User: Which surface does this 94-residue minibinder cover on its target, the bacterial HTH-type transcriptional regulator immR?

Target: MIIRSNLKEVRQDHDITQQEVAAILGVAQNTYSQYENGKIELTAPVLIQLADYYQVSIDYLLGHAGTGRTGNSNMTIMDTRMRELREDRDLSQAQVAKILNCDQSLYSKYERGQRELPLRFALLLADYYHVSLDYLMCRTTKKEIAL

Starting binder: GGEEDEERRRYRRIKEALRYMYLLAMDMIFSIIDAKRTGQPPDELAAILRRLLARFDAAVEEAEKDPAFEDFFDDRARIFLMAKTARQSLAELE

Folding the sequences together gives this model.
């Protein structure tokens, strides 16, 4: 699945260099350039940090219909609703790992926050649970898709 | 039960420590960017970076007391690179 992003356009609109964005993210400039050009896969934490810096939703950065400034700026690389959503549906970690086609031990690391969740897995979980990426990643408390 | 709850609280404390380090590192990076754009005197930037790095280093020292801190590879890698950038900037000012 090819995931589109508006990273270059949003960065240019804010008059900030790739080197400066890379510094904000804590990655090498070449790594950020590869994110921006789609040569390496984004992770949910990277998008969260960019969304926080630019004060926009994750969906806006991806070029989706989502718009507007988020009110939740205290989120971090810290929290997701992966465990809550899984337990609310009486799913085991093994069952979710099967949905993602990954090892249960790797899924457990994502859920505990020991590894960064790849964007493709974040999108699969958001779709499976019928929630927005912002809700999954604790950037909002509103279950807007559920309506 | 109780063992799982204690492990969860342990990981939450580590994530909270990482968040604090991240916020300090962000302040360092923003200070560098803002100083470049506003022409802030180098001595003022250096003082800010010294203060933030001292707090950052203390937070790292405290977090390292828990061996599980080492298990948060991706968070640590990015946060430490941010601090390394700030430390390099400080060295160039001195």
């Amino acid at each position: 699945m090819i995931i589109r992003s508006n990273l270059k356009e949003v960065r240019q609109d804010h008059d900030i260099t790739q080197q400066e964005v890379a510094a904000i993210l804590g990655v090498a400039q070449n790594t950020y350039s590869q994110y921006e050009n789609g040569k390496i896969e984004l992770t949910a934490p990277v998008l969260i940090q960019l969304a926080d810096y630019y004060q926009v939703s994750i969906d806006y950065l991806l070029g989706h219909a989502g718009t507007g400034r988020t009110g939740n700026s205290n989120m971090t690389i810290m929290d997701t609703r992966m465990r809550e959503l899984r337990e609310d549906r009486d799913l085991s970690q093994a069952q979710v790992a099967k949905i993602l086609n990954c090892d249960q031990s790797l899924y457990s690391k994502y859920e505990r926050g020991q590894r960064e969740l790849p964007l493709r897995f974040a999108l699969l979980l958001a779709d499976y649970y019928h929630v927005s990426l912002d809700y999954l990643m604790c950037r909002t408390t509103k279950k807007e898709i559920a309506l | 039960g109780g063992e799982e709850d204690e492990e969860r609280r342990r990981y939450r404390r580590i994530k909270e420590a990482l968040r604090y380090m991240y916020l300090l590192a962000m302040d360092m990076i923003f200070s560098i960017i803002d100083a470049k754009r506003t022409g802030q005197p180098p001595d003022e930037l250096a003082a800010i970076l010294r203060r933030l790095l001292a707090r950052f280093d203390a937070a790292v020292e405290e977090a390292e007391k828990d061996p599980a801190f080492e298990d948060f590879f991706d968070d640590r890698a990015r946060i430490f690179l941010m601090a390394k950038t700030a430390r390099q900037s400080l060295a160039e000012l001195e």

Model: It covers a surface running from target Asp15 to Val27, past Gln49 and Tyr53, to Met78 and the stretch from Arg112 to Glu116. Binder helices 1 and 4 make most of the contacts. All structures and binding effects here come from computation, not measurement.

User: What does F30Y do in the first round?

Model: It ranks better than the start and becomes the running best. In helix 1, either ring rests against target Ile24 and Tyr53, while binder Met26 loses touch with Ile24. These contacts don't explain the gain.

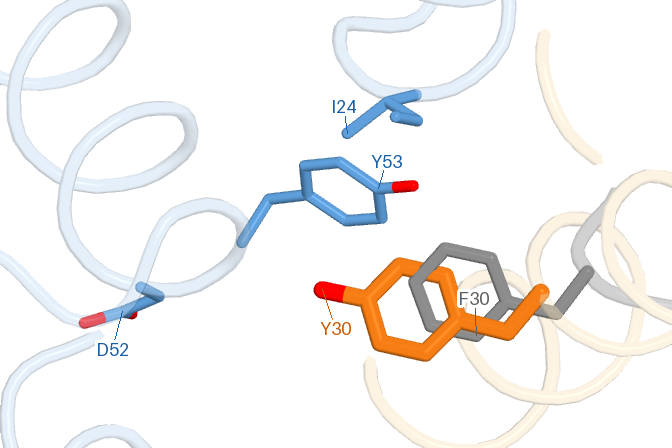
F30Y beside target Ile24, Asp52 and Tyr53, with the old side chain gray, the new one orange and target residues blue. Throughout, dashed lines are the polar contacts of just the one model drawn; only those that persist from model to model count as bonds in the text.

User: And R19Q on top of that?

Model: Predicted binding is stronger, so the edit stays. Arg19 in helix 1 only grazes target Asn74, Met75 and Met78, whereas Gln19 lies against Thr76 and hydrogen-bonds to the Ile77 backbone. The shorter, neutral amide probably fits this target loop more closely.

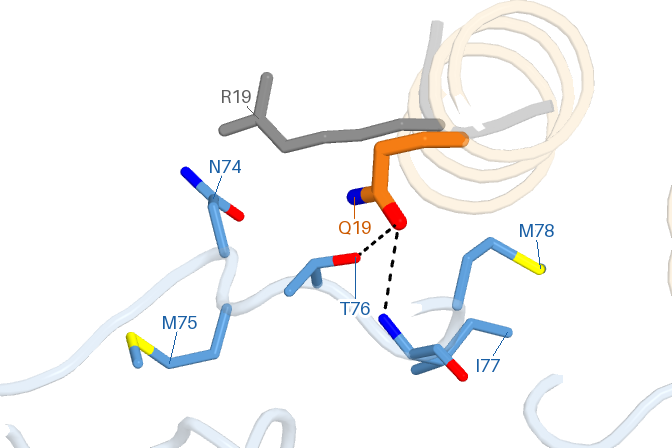
R19Q with the target loop from Asn74 to Met78.

User: What about R78L?

Model: It ranks far worse and is dropped. From helix 4, Arg78 hydrogen-bonds to the target's Leu25 backbone and Gln49, lies along Gly26 and Val27, and forms a salt bridge with Glu116. Leucine's side chain cannot make those polar bonds, which may be why the variant has no reliably predicted placement.

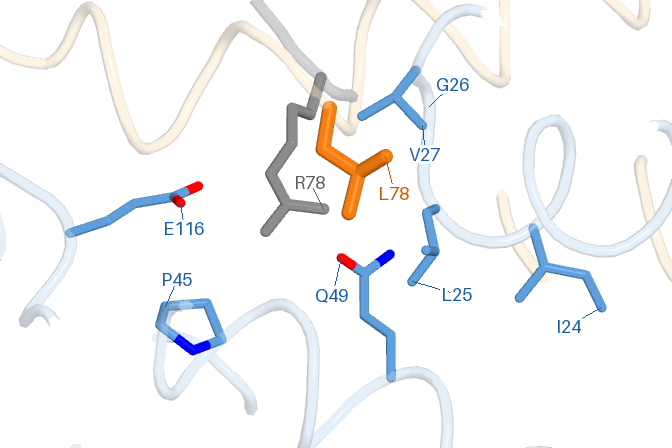
R78L laid onto the earlier design's pose, near target Leu25, Gln49 and Glu116.

User: How does R78Q fare?

Model: This also ranks far worse, and the binder keeps Arg78. The modelled complex is too uncertain to read contacts from. Glutamine can hydrogen-bond, but presumably lacks the reach and charge to serve all of arginine's partners.

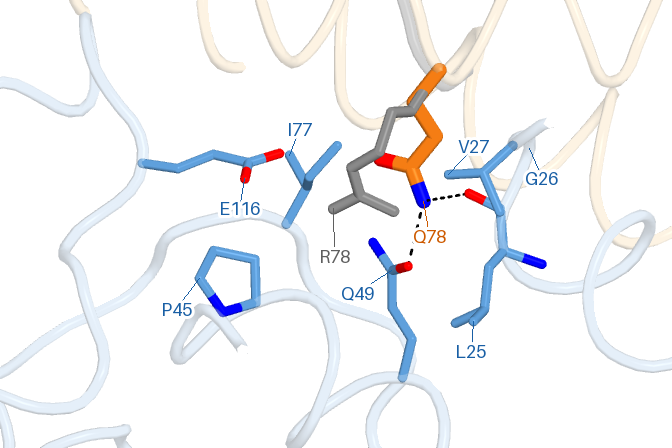
R78Q among target Leu25, Gly26, Gln49 and Glu116.

User: What happens with R37Q?

Model: The variant is predicted to bind worse and is set aside. Arg37 in helix 1 forms a salt bridge with target Glu20 and a hydrogen bond to the Asp15 backbone. Gln37 merely brushes target Ile16, so losing both bonds is the likely cost.

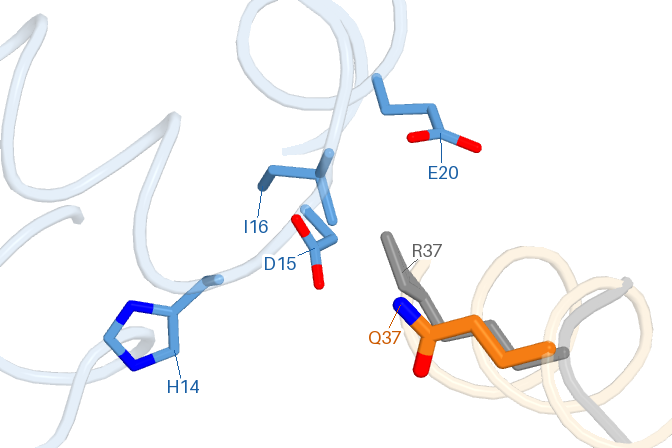
R37Q near target Asp15, Ile16 and Glu20.

User: And Y11D+D75A?

Model: The pair ranks far better and gives the new running best. In helix 1, Tyr11 touches target Arg112 and hydrogen-bonds to Gln114; Asp11 instead forms a salt bridge with Arg112. In helix 4, Ala75 keeps Asp75's contact with target Met78 but removes a negative charge near Glu116. Binder Glu7 also gains contact with Arg112, and binder Phe73 a backbone hydrogen bond with Gln114. Better charge matching plausibly helps, though neither edit can be credited alone.

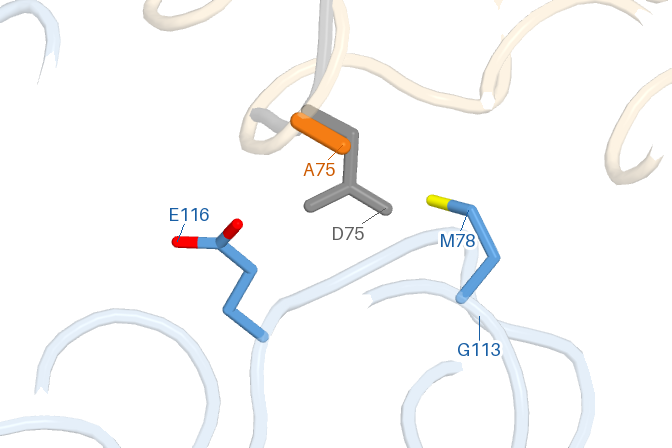
D75A with target Met78, Gly113 and Glu116.

User: What does F73I do?

Model: The ranking is about the same, so Phe73 stays in helix 4. Both residues bond to target Gln114 backbone to backbone, which needs no particular side chain. New contacts, from Ile73 to target Arg115 and binder Arg78 to target Val46, bring no evident benefit.

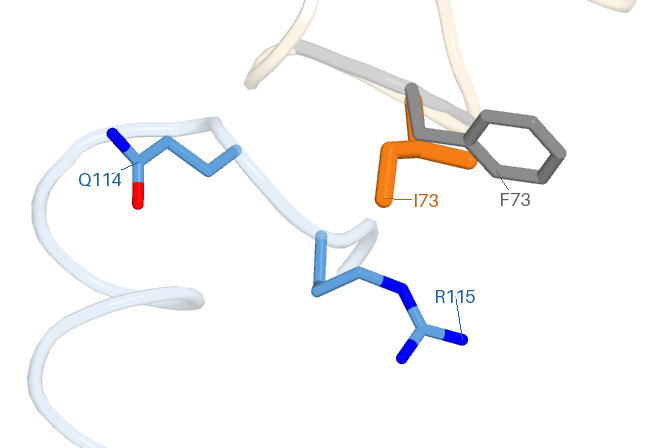
F73I beside target Gln114 and Arg115.

User: How about R78Q+L81E?

Model: Predicted binding is far weaker, and neither edit is kept. Gln78 retains the hydrogen bonds to target Leu25 and Gln49 but loses the Glu116 salt bridge. Nearby in helix 4, Leu81 covers target Gly26 and Val27, while Glu81 reaches only Gly26. Since R78Q alone ranks far worse in an earlier round, it may account for much of this loss.

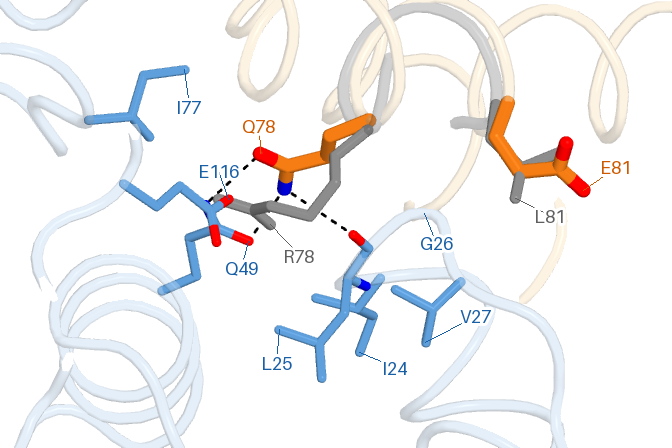
R78Q+L81E with target Leu25, Gly26, Val27, Gln49 and Glu116.

User: And R78E?

Model: It ranks far worse and is discarded, with no trustworthy bound arrangement. Glutamate would bring a negative charge to where arginine pairs with target Glu116. Neutral replacements fare badly too, so the loss of arginine's interactions is a likelier common cause than repulsion.

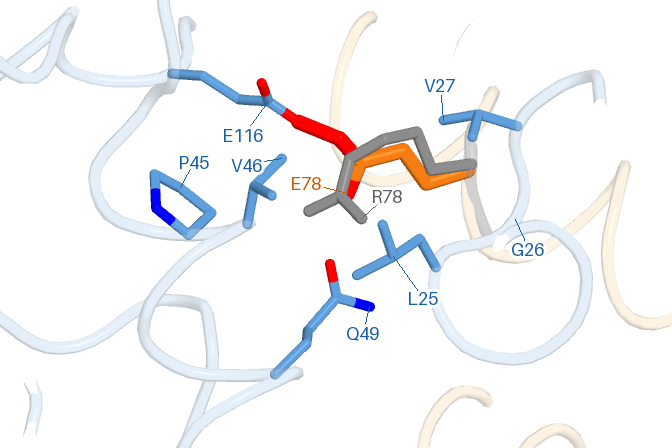
R78E near target Leu25, Gln49 and Glu116.

User: What comes of I33E?

Model: The design is predicted to bind far worse, so Ile33 remains. This helix 1 residue sits against target Glu20 and Ile24, and glutamate trades that packing for a like charge beside Glu20. Binder Arg37 also loses both its bonds, and binder Tyr30 leaves Ile24, suggesting that the disturbance spreads along the helix.

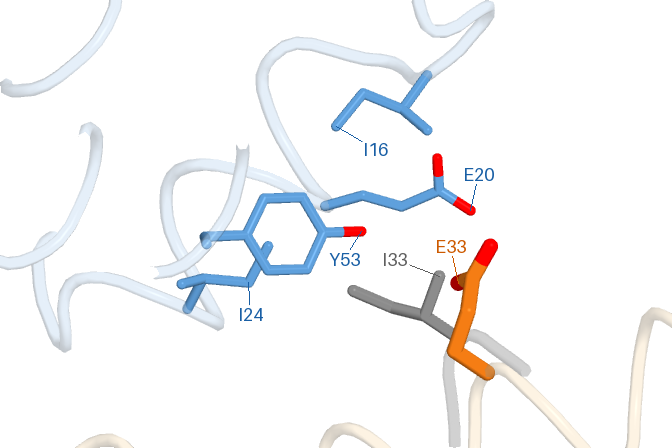
I33E with target Ile16, Glu20, Ile24 and Tyr53.

User: What about I33R+L81Y?

Model: The pair ranks worse and is not carried forward. Arg33 gives up isoleucine's packing and only skims target Tyr53, and binder Arg37 again loses its bonds. Tyr81 keeps leucine's contacts and adds target Ala28. The losses along helix 1 may outweigh that addition, but the edits aren't separated.

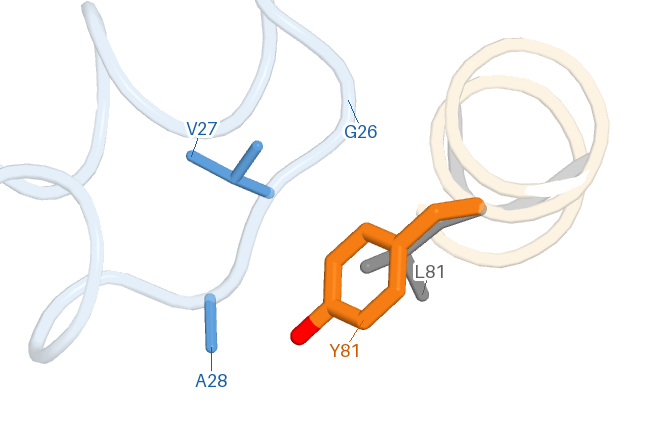
L81Y beside target Gly26, Val27 and Ala28.

User: What if Y30F restores the starting residue?

Model: Predicted binding is weaker, so Tyr30 stays. Both rings contact target Ile24 and Tyr53, but in the running best tyrosine also hydrogen-bonds to the Tyr53 backbone. Its hydroxyl may explain the preference in both rounds, although that bond doesn't appear in every model.

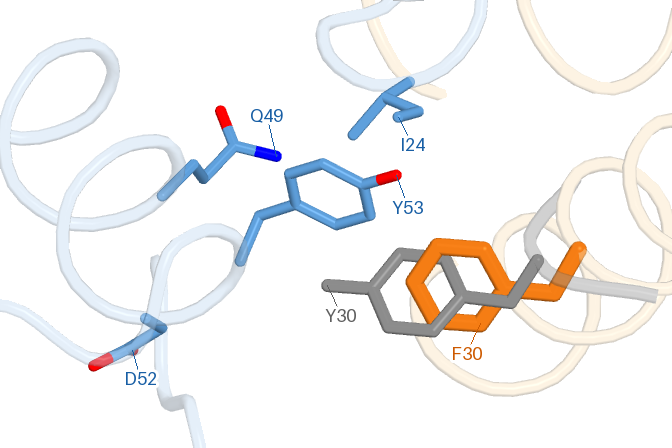
Y30F among target Ile24, Gln49, Asp52 and Tyr53.

User: How does D71R do?

Model: The ranking hardly moves, and the edit is left out. Either residue in helix 3 touches target Gln114. Arginine adds a like charge near target Arg112, apparently at little net cost.

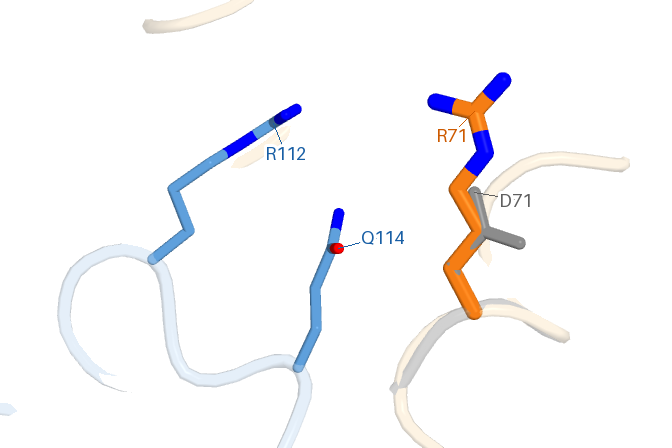
D71R near target Arg112 and Gln114.

User: And L23A+R37I?

Model: This ranks worse, leaving the running best as it is. In helix 1, Leu23 touches target Met75 and Arg37 bonds to target Asp15 and Glu20; neither replacement holds a lasting contact. The result agrees with R37Q, though L23A may contribute.

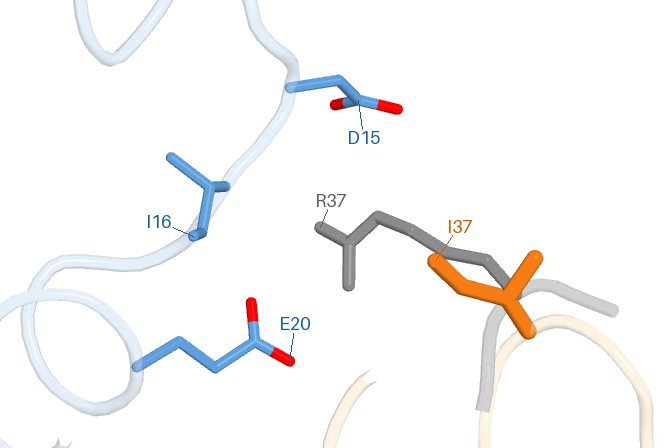
R37I with target Asp15, Ile16 and Glu20.

User: What does E7F change?

Model: Predicted binding is essentially unchanged, and Glu7 remains in helix 1. Phenylalanine still meets target Arg112 but gives up glutamate's salt bridge. An aromatic ring can interact favorably with arginine, which might compensate.

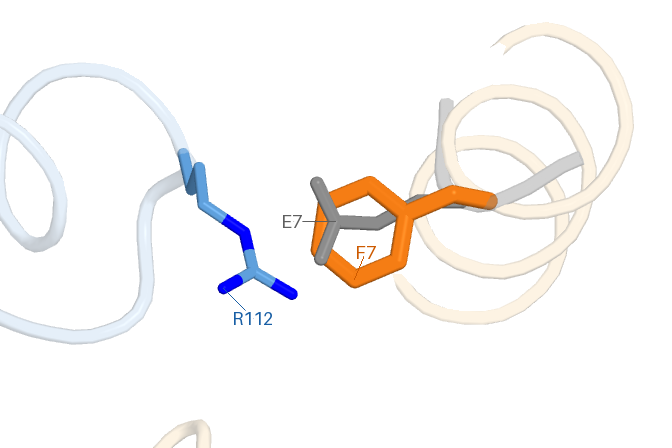
E7F beside target Arg112.

User: How about M26R?

Model: It is predicted to bind better and joins the running best. Met26 in helix 1 touches target Met75, whereas Arg26 forms a salt bridge with target Asp52. Binder Tyr22 picks up Met75, so the design seems to gain a charge pair while keeping that methionine covered.

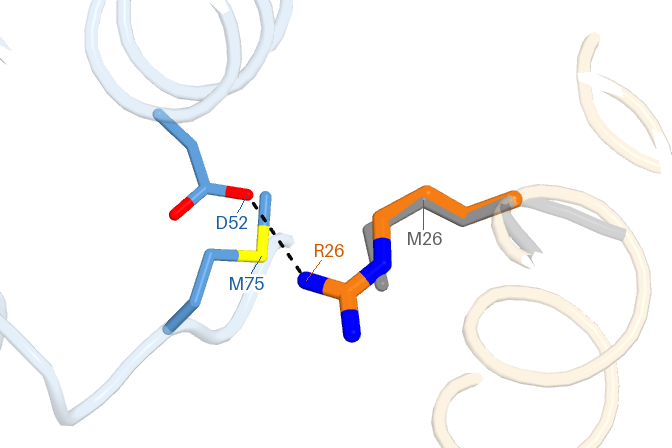
M26R with target Asp52 and Met75.

User: And F73I on this background?

Model: Again it ranks about the same and is not adopted. The backbone hydrogen bond to target Gln114 persists with either side chain.

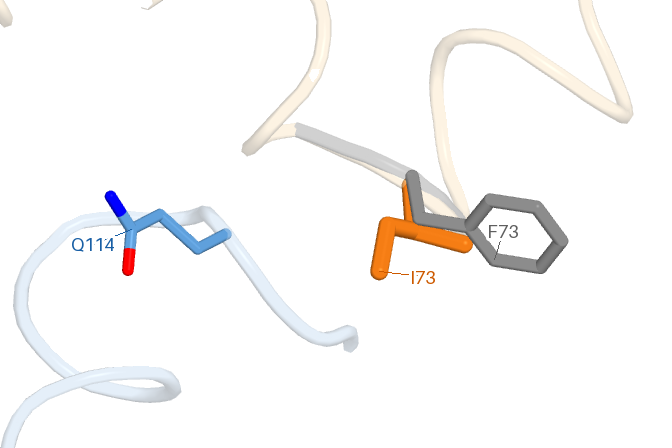
F73I next to target Gln114.

User: Which design is best overall?

Model: The one carrying Y11D+R19Q+M26R+F30Y+D75A, which ranks far better than the start and has a confidently predicted interface.

Final binder: GGEEDEERRRDRRIKEALQYMYLLARDMIYSIIDAKRTGQPPDELAAILRRLLARFDAAVEEAEKDPAFEDFFDARARIFLMAKTARQSLAELE

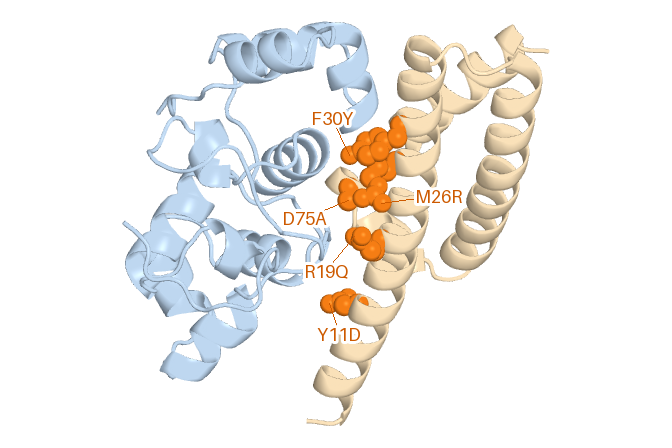
The whole final complex, with the target pale blue, the binder pale orange and side chains that differ from the start as orange spheres.

User: So what does this target want from a binder?

Model: The predictions favor arginine at binder position 78, where it links the target's Leu25 backbone, Gln49 and Glu116. Along helix 1, they favor Arg37 facing target Glu20, Arg26 facing target Asp52, and Gln19's amide against the target loop around Thr76. Hydrophobic Ile33 and aromatic Tyr30 on the binder cover target Ile24, with tyrosine preferred to phenylalanine. Binder Asp11 and Ala75 are favored as a pair, placing an acid by target Arg112 and a small neutral residue near Glu116.

The predictions argue against leucine, glutamine or glutamate at binder position 78, against charge at 33, especially an acid, and against giving up Arg37. Binder positions 7, 71 and 73 tolerate the replacements tried, without a predicted gain.